Nanobody changes at a tryptophan-bearing loop of a YHS domain protein

A loop tryptophan, with a tyrosine next in the chain, is the most distinctive residue of this site on the target, a YHS domain protein from unclassified Verrucomicrobiota. Every structure here is computed, and every effect comes from comparing predicted interfaces, not from measurement.

Target: MLAHAGTKEYNLPANKVAIQGYDPVTYFTLNKAVPGNPSFKAQNEGVTYYFSSAETLATFQASPSQYVPTYGGWCATAMAKGEKVEIDPKNFKVTNGRLFLFFNAWYGDAKKTWLKDEAGQETKADANWKKISGE

Starting nanobody: EVQLVESGGGLVQAGGFLRLSCELRGSTLSYVGTAWFRQAPGKEREFVAGMGFSEKYEEFVKGRFTISRDNAKSTVYLQMSSLKPEDTAIYFCARAASGSSKPEVENFDYWGRGTQVTVSS

Numbering runs sequentially along each chain, not by an antibody scheme. The 121-residue binder starts without a reliable placement on the target.

1. Phe53Leu + Gly99Arg + Ser101Asp | predicted affinity flag: DOWN. The round removes an aromatic ring from CDR2 and puts two opposite charges in CDR3. Neither design docks with confidence, so contacts cannot explain the drop. The start remains the running best.

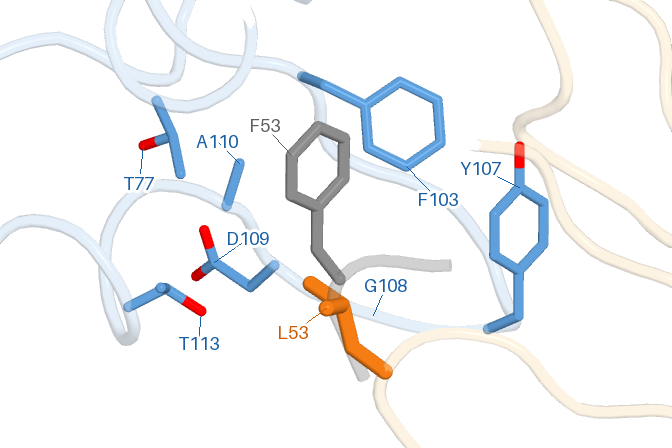
Phe53Leu, with the old side chain gray and the new one orange, is shown among blue target residues including Thr77, Phe103 and Tyr107. Only one of the repeated predictions is pictured each time, with dashes for its possible hydrogen bonds; the text follows the consensus of the predictions, so the two can differ.

2. When Gly52Ile + Lys102Gln is introduced into the running best, predicted binding declines. CDR2 trades a flexible glycine for a branched side chain and CDR3 loses a charge, but there is still no dependable interface to interpret. Both changes are dropped.

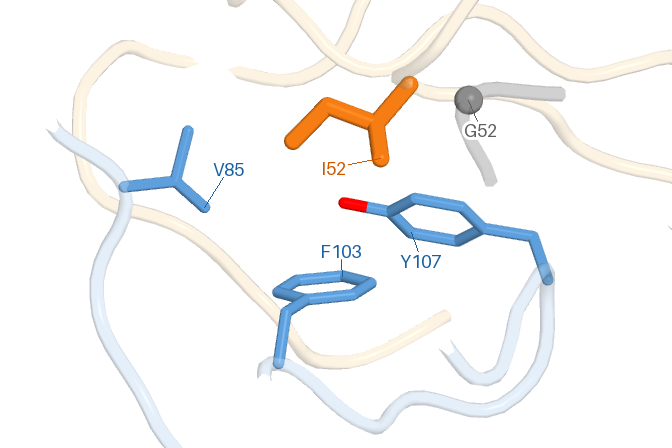
Gly52Ile is shown with target Val85, Phe103 and Tyr107.

3. Computationally, the binder carrying Ala35Asn + Ala97Lys binds comparably to the running best. Larger, polar side chains in CDR1 and CDR3 leave the placement unresolved, and the start is retained.

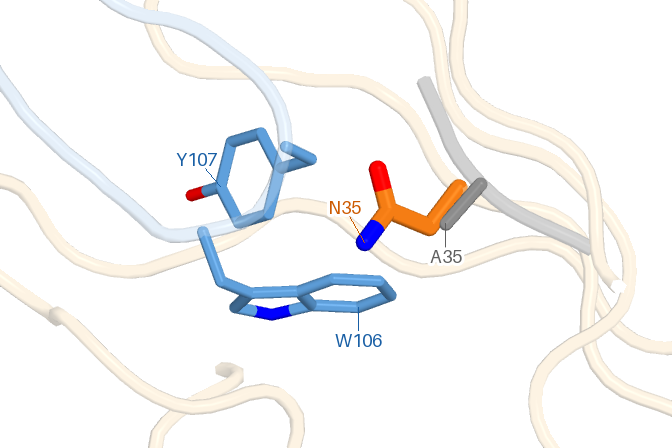
Ala35Asn is shown with target Trp106 and Tyr107.

4. Val32Met + Lys56Tyr | predicted affinity flag: UP. A credible complex appears. Tyr56 in CDR2 rests against target Trp106, while Met32 in CDR1 grazes target Glu83, Lys84, Val85 and Tyr107. An aromatic ring plausibly suits the tryptophan better than a charged lysine does, though the round does not separate the two changes. Both carry forward.

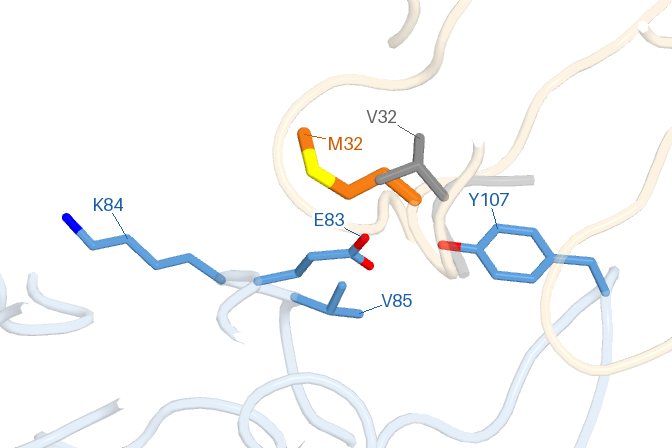
Val32Met is shown with target Glu83, Lys84, Val85 and Tyr107.

5. When Ser30Gly + Met32Lys + Ser98Thr is introduced, predicted binding improves greatly. In CDR1, Gly30 gives up the serine's packing on target Glu83 and only skims it and Lys81, while Lys32 replaces glancing contacts with a hydrogen bond from its backbone to Glu83. In CDR3, Thr98 keeps the serine's contact with target Trp74 and its main-chain bond to Glu86, and adds packing on target Lys84, perhaps through the extra methyl group. Elsewhere, binder Arg95 gains a salt bridge with target Glu83, and binder Ser54 loses a hydrogen bond to the backbone of target Gly108. Better polar pairing around Glu83 may contribute, but no single change can be credited. All three are kept.

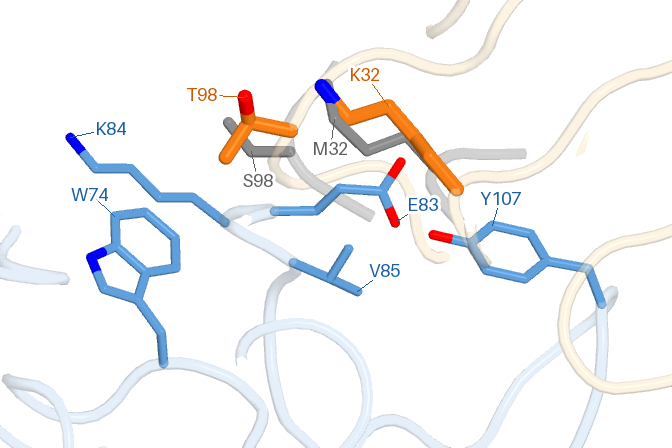
Ser98Thr and Met32Lys are shown with target Trp74, Glu83, Lys84, Val85 and Tyr107.

6. Computationally, the binder carrying Lys32His binds far less favorably than the running best. Lys32 bonds to target Glu83 through its backbone, which histidine could also offer, yet the variant has no trustworthy placement. That bond alone does not explain the loss; a flexible, positive side chain may be preferred near the glutamate. Lys32 stays.

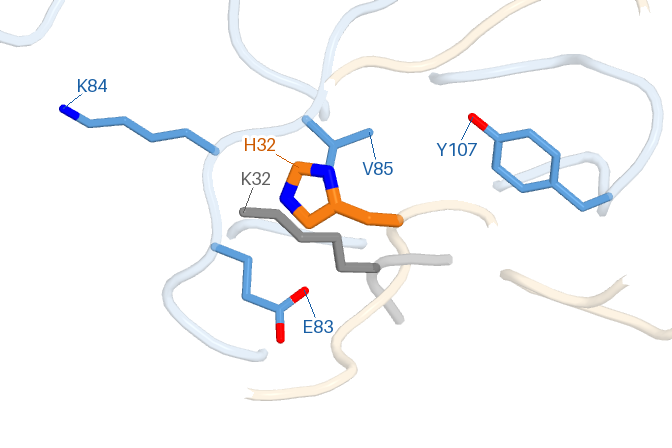
Lys32His is shown with target Glu83, Lys84, Val85 and Tyr107.

7. Thr28Ser + Gly99Phe + Ser101Phe | predicted affinity flag: DOWN, sharply. Beforehand all three touch the target lightly: CDR1 Thr28 at Glu83, and CDR3 Gly99 at Glu86 and Ser101 at Ala105 and Trp106. Afterward the docking is uncertain. Two bulky rings may crowd or reshape CDR3, although the cause is not isolated. None is kept.

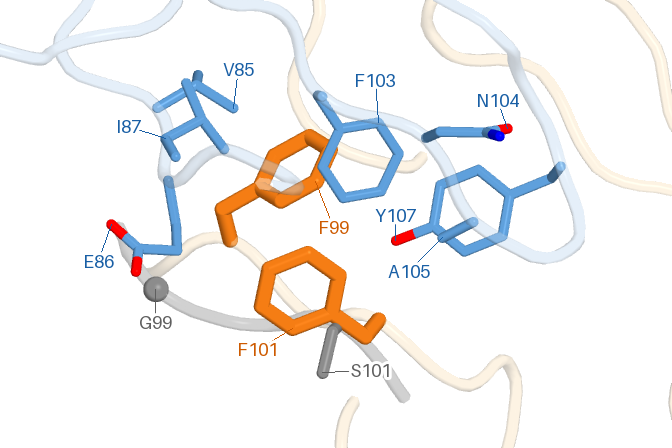
Ser101Phe and Gly99Phe are shown with target residues including Glu86, Phe103 and Ala105.

8. When Ala96Pro + Thr98Asp is introduced into CDR3, predicted binding declines steeply. Binder Ala96 brushes target Trp106 and Tyr107, and binder Thr98 engages target Trp74, Lys84 and Glu86; the variant cannot be placed reliably. Proline could distort the loop, or aspartate could be repelled by Glu86. The running best stands.

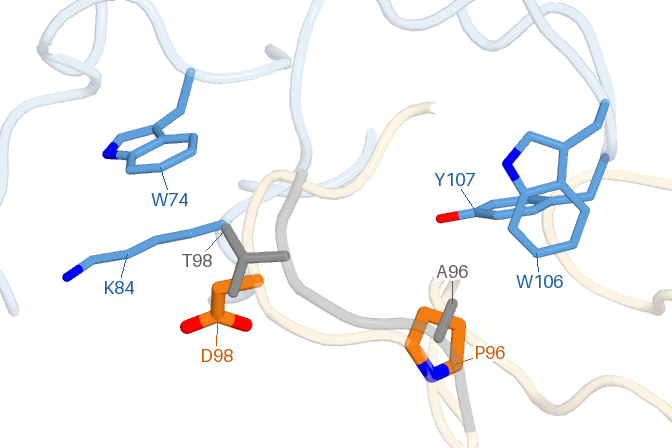
Thr98Asp and Ala96Pro are shown with target Trp74, Lys84, Trp106 and Tyr107.

9. Computationally, the binder carrying Thr28Ile + Ser101Ile binds far more favorably than the running best. Binder position 28 goes from grazing target Glu83 to packing against target Lys81. Binder position 101 goes from grazing target Ala105 and Trp106 to sitting firmly on Ala105. Isoleucine plausibly matches both the hydrocarbon stem of lysine and the methyl of alanine. The share of each change is unknown, and both carry forward.

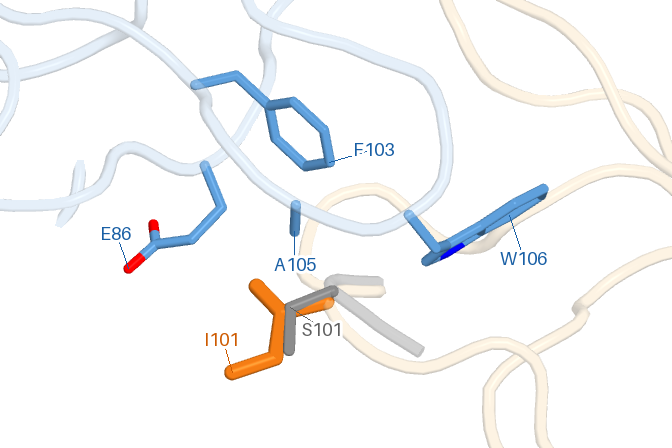
Ser101Ile is shown with target Glu86, Phe103, Ala105 and Trp106.

10. Asn107Asp | predicted affinity flag: UP. This CDR3 position has no persistent target contact before or after, so contacts do not explain the gain. An indirect effect on loop shape or charge is possible. Asp107 joins the running best.

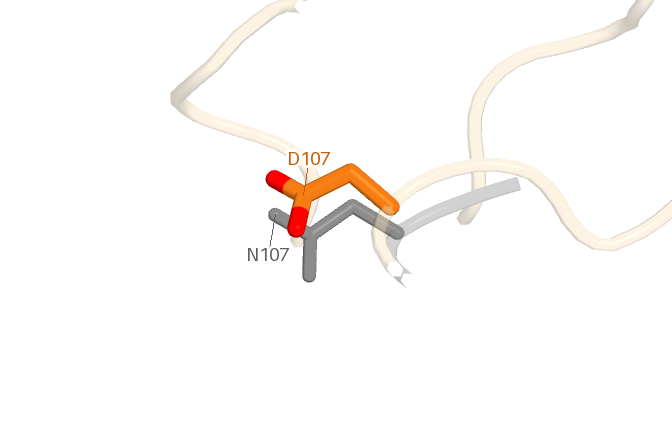
Asn107Asp is shown with no target residue close enough to draw.

11. When Phe108Ile is introduced, predicted binding falls heavily. Phe108 in CDR3 lies against target Trp106, and with isoleucine the complex is no longer well defined. Both residues are hydrophobic, so this lone change suggests that the ring's reach or flat face matters. Phe108 stays.

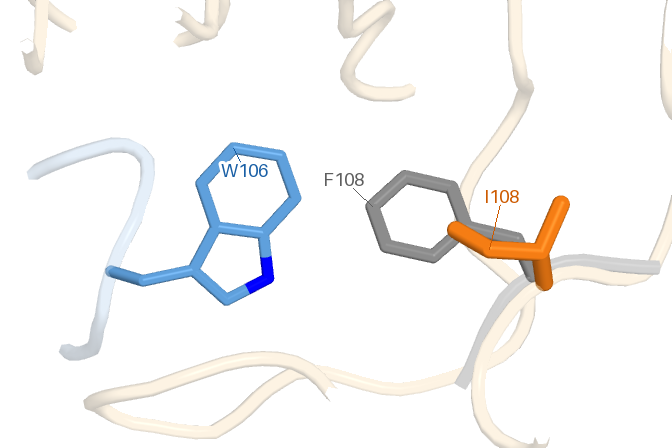
Phe108Ile is shown with target Trp106, the variant laid onto the earlier design's pose.

12. Computationally, the binder carrying Tyr31Gln binds much less favorably than the running best. Tyr31 in CDR1 nestles against target Thr77, Lys81 and Thr113, and its backbone bonds to target Glu83. Gln31 merely brushes target Glu83 and Val85, and binder Ala35 loses its packing on target Trp106. The ring appears to seat CDR1 against the target's helices in a way that a flexible amide cannot. Tyr31 stays.

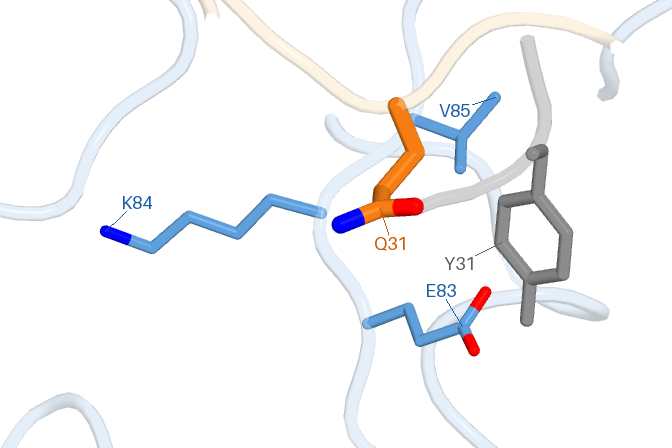
Tyr31Gln is shown with target Glu83, Lys84 and Val85, the old binder laid onto the new pose.

13. Tyr31Phe + Thr34Ile | predicted affinity flag: DOWN, sharply. The helix contacts of binder Tyr31 and the light touch of CDR1 Thr34 on target Trp106 give way to an unresolved placement. Each change removes a hydroxyl, and isoleucine adds bulk. Either could be responsible, so a need for the tyrosine hydroxyl is unproven. Both are dropped.

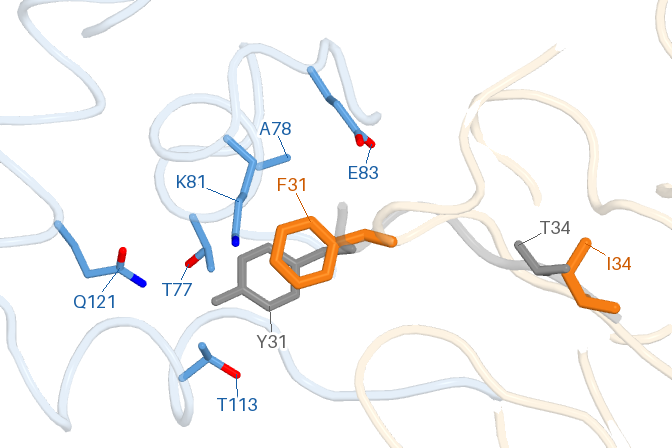
Tyr31Phe and Thr34Ile are shown with target residues including Thr77, Lys81, Glu83 and Thr113.

14. When Lys32Met + Phe53Gln is introduced, predicted binding declines greatly. Binder Lys32 bonds to target Glu83 and now also leans on Val85. Phe53 in CDR2 contacts target Thr77, Phe103, Tyr107, Gly108 and Ala110, with a main-chain bond to Tyr107. The variant has no dependable docking. Glutamine probably fills this largely nonpolar patch poorly, but the return to methionine may also cost. Neither is kept.

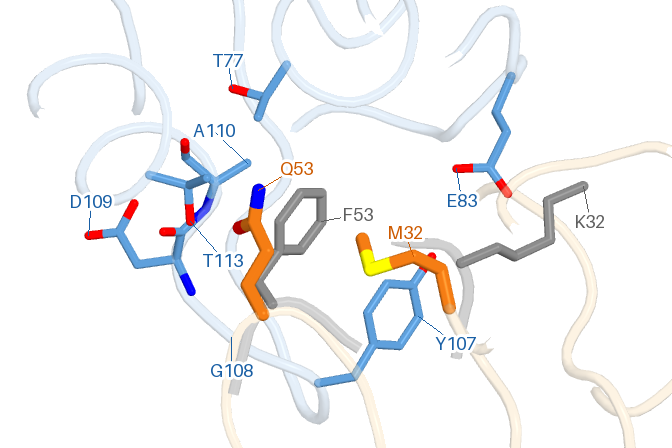
Phe53Gln and Lys32Met are shown with target residues including Thr77, Glu83 and Tyr107, the variant laid onto the earlier design's pose.

15. Computationally, the binder carrying Thr98Asn + Pro103Asn binds far less favorably than the running best. In CDR3, Thr98 holds target Trp74, Lys84 and Glu86, and Pro103 presses on target Trp106; with two asparagines the placement becomes doubtful. Lost nonpolar surface or lost proline rigidity could account for this. Both changes are discarded.

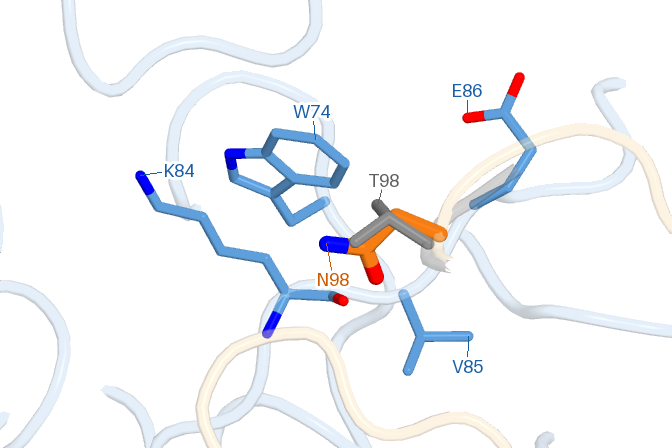
Thr98Asn is shown with target Trp74, Lys84, Val85 and Glu86, the variant laid onto the earlier design's pose.

The overall best is the round 10 design, which differs from the start by Thr28Ile + Ser30Gly + Val32Lys + Lys56Tyr + Ser98Thr + Ser101Ile + Asn107Asp. Its predicted binding is far better than the start's, and its interface is modelled with confidence.

Final design: EVQLVESGGGLVQAGGFLRLSCELRGSILGYKGTAWFRQAPGKEREFVAGMGFSEYYEEFVKGRFTISRDNAKSTVYLQMSSLKPEDTAIYFCARAATGSIKPEVEDFDYWGRGTQVTVSS

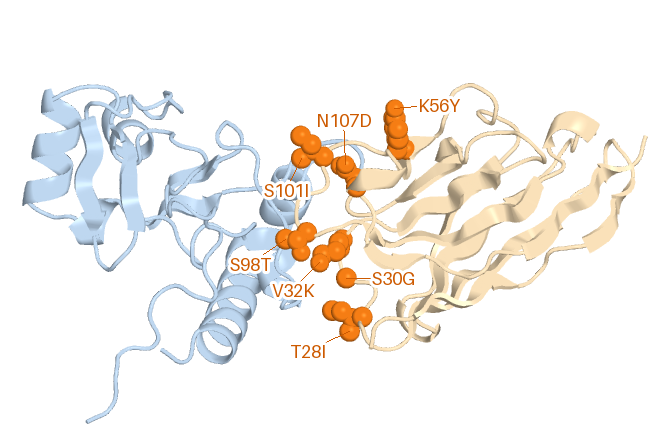
The whole final complex is shown with the target pale blue, the binder pale orange and the side chains that differ from the start as orange spheres.

The predictions favor a binder that surrounds target Trp106 with rings and nonpolar surface. Binder Ala35, Tyr56, Pro103, Phe108 and framework Phe47 supply these, and binder Ser100 adds a hydrogen bond. Two more binder aromatics carry the neighboring surface: Tyr31 on the helices, and Phe53 beside target Phe103 and Tyr107. Isoleucines at binder positions 28 and 101, tested as a pair, cover target Lys81 and Ala105.

On the polar side, the predictions favor meeting target Glu83 with binder Arg95 and the backbones of Tyr31 and Lys32. Binder Phe53 and Ser54 pair with the main chain of target Tyr107, and a compact binder Thr98 pairs with that of Glu86. Aspartate is preferred to asparagine at binder position 107, for reasons the contacts do not reveal.

The clearest things to avoid, each tested alone, are glutamine at binder position 31, histidine at 32 and isoleucine at 108. Glutamine at 53, proline at 96, aspartate or asparagine at 98, phenylalanine at 99 and 101, and asparagine at 103 are also disfavored, though that evidence comes only from combined changes.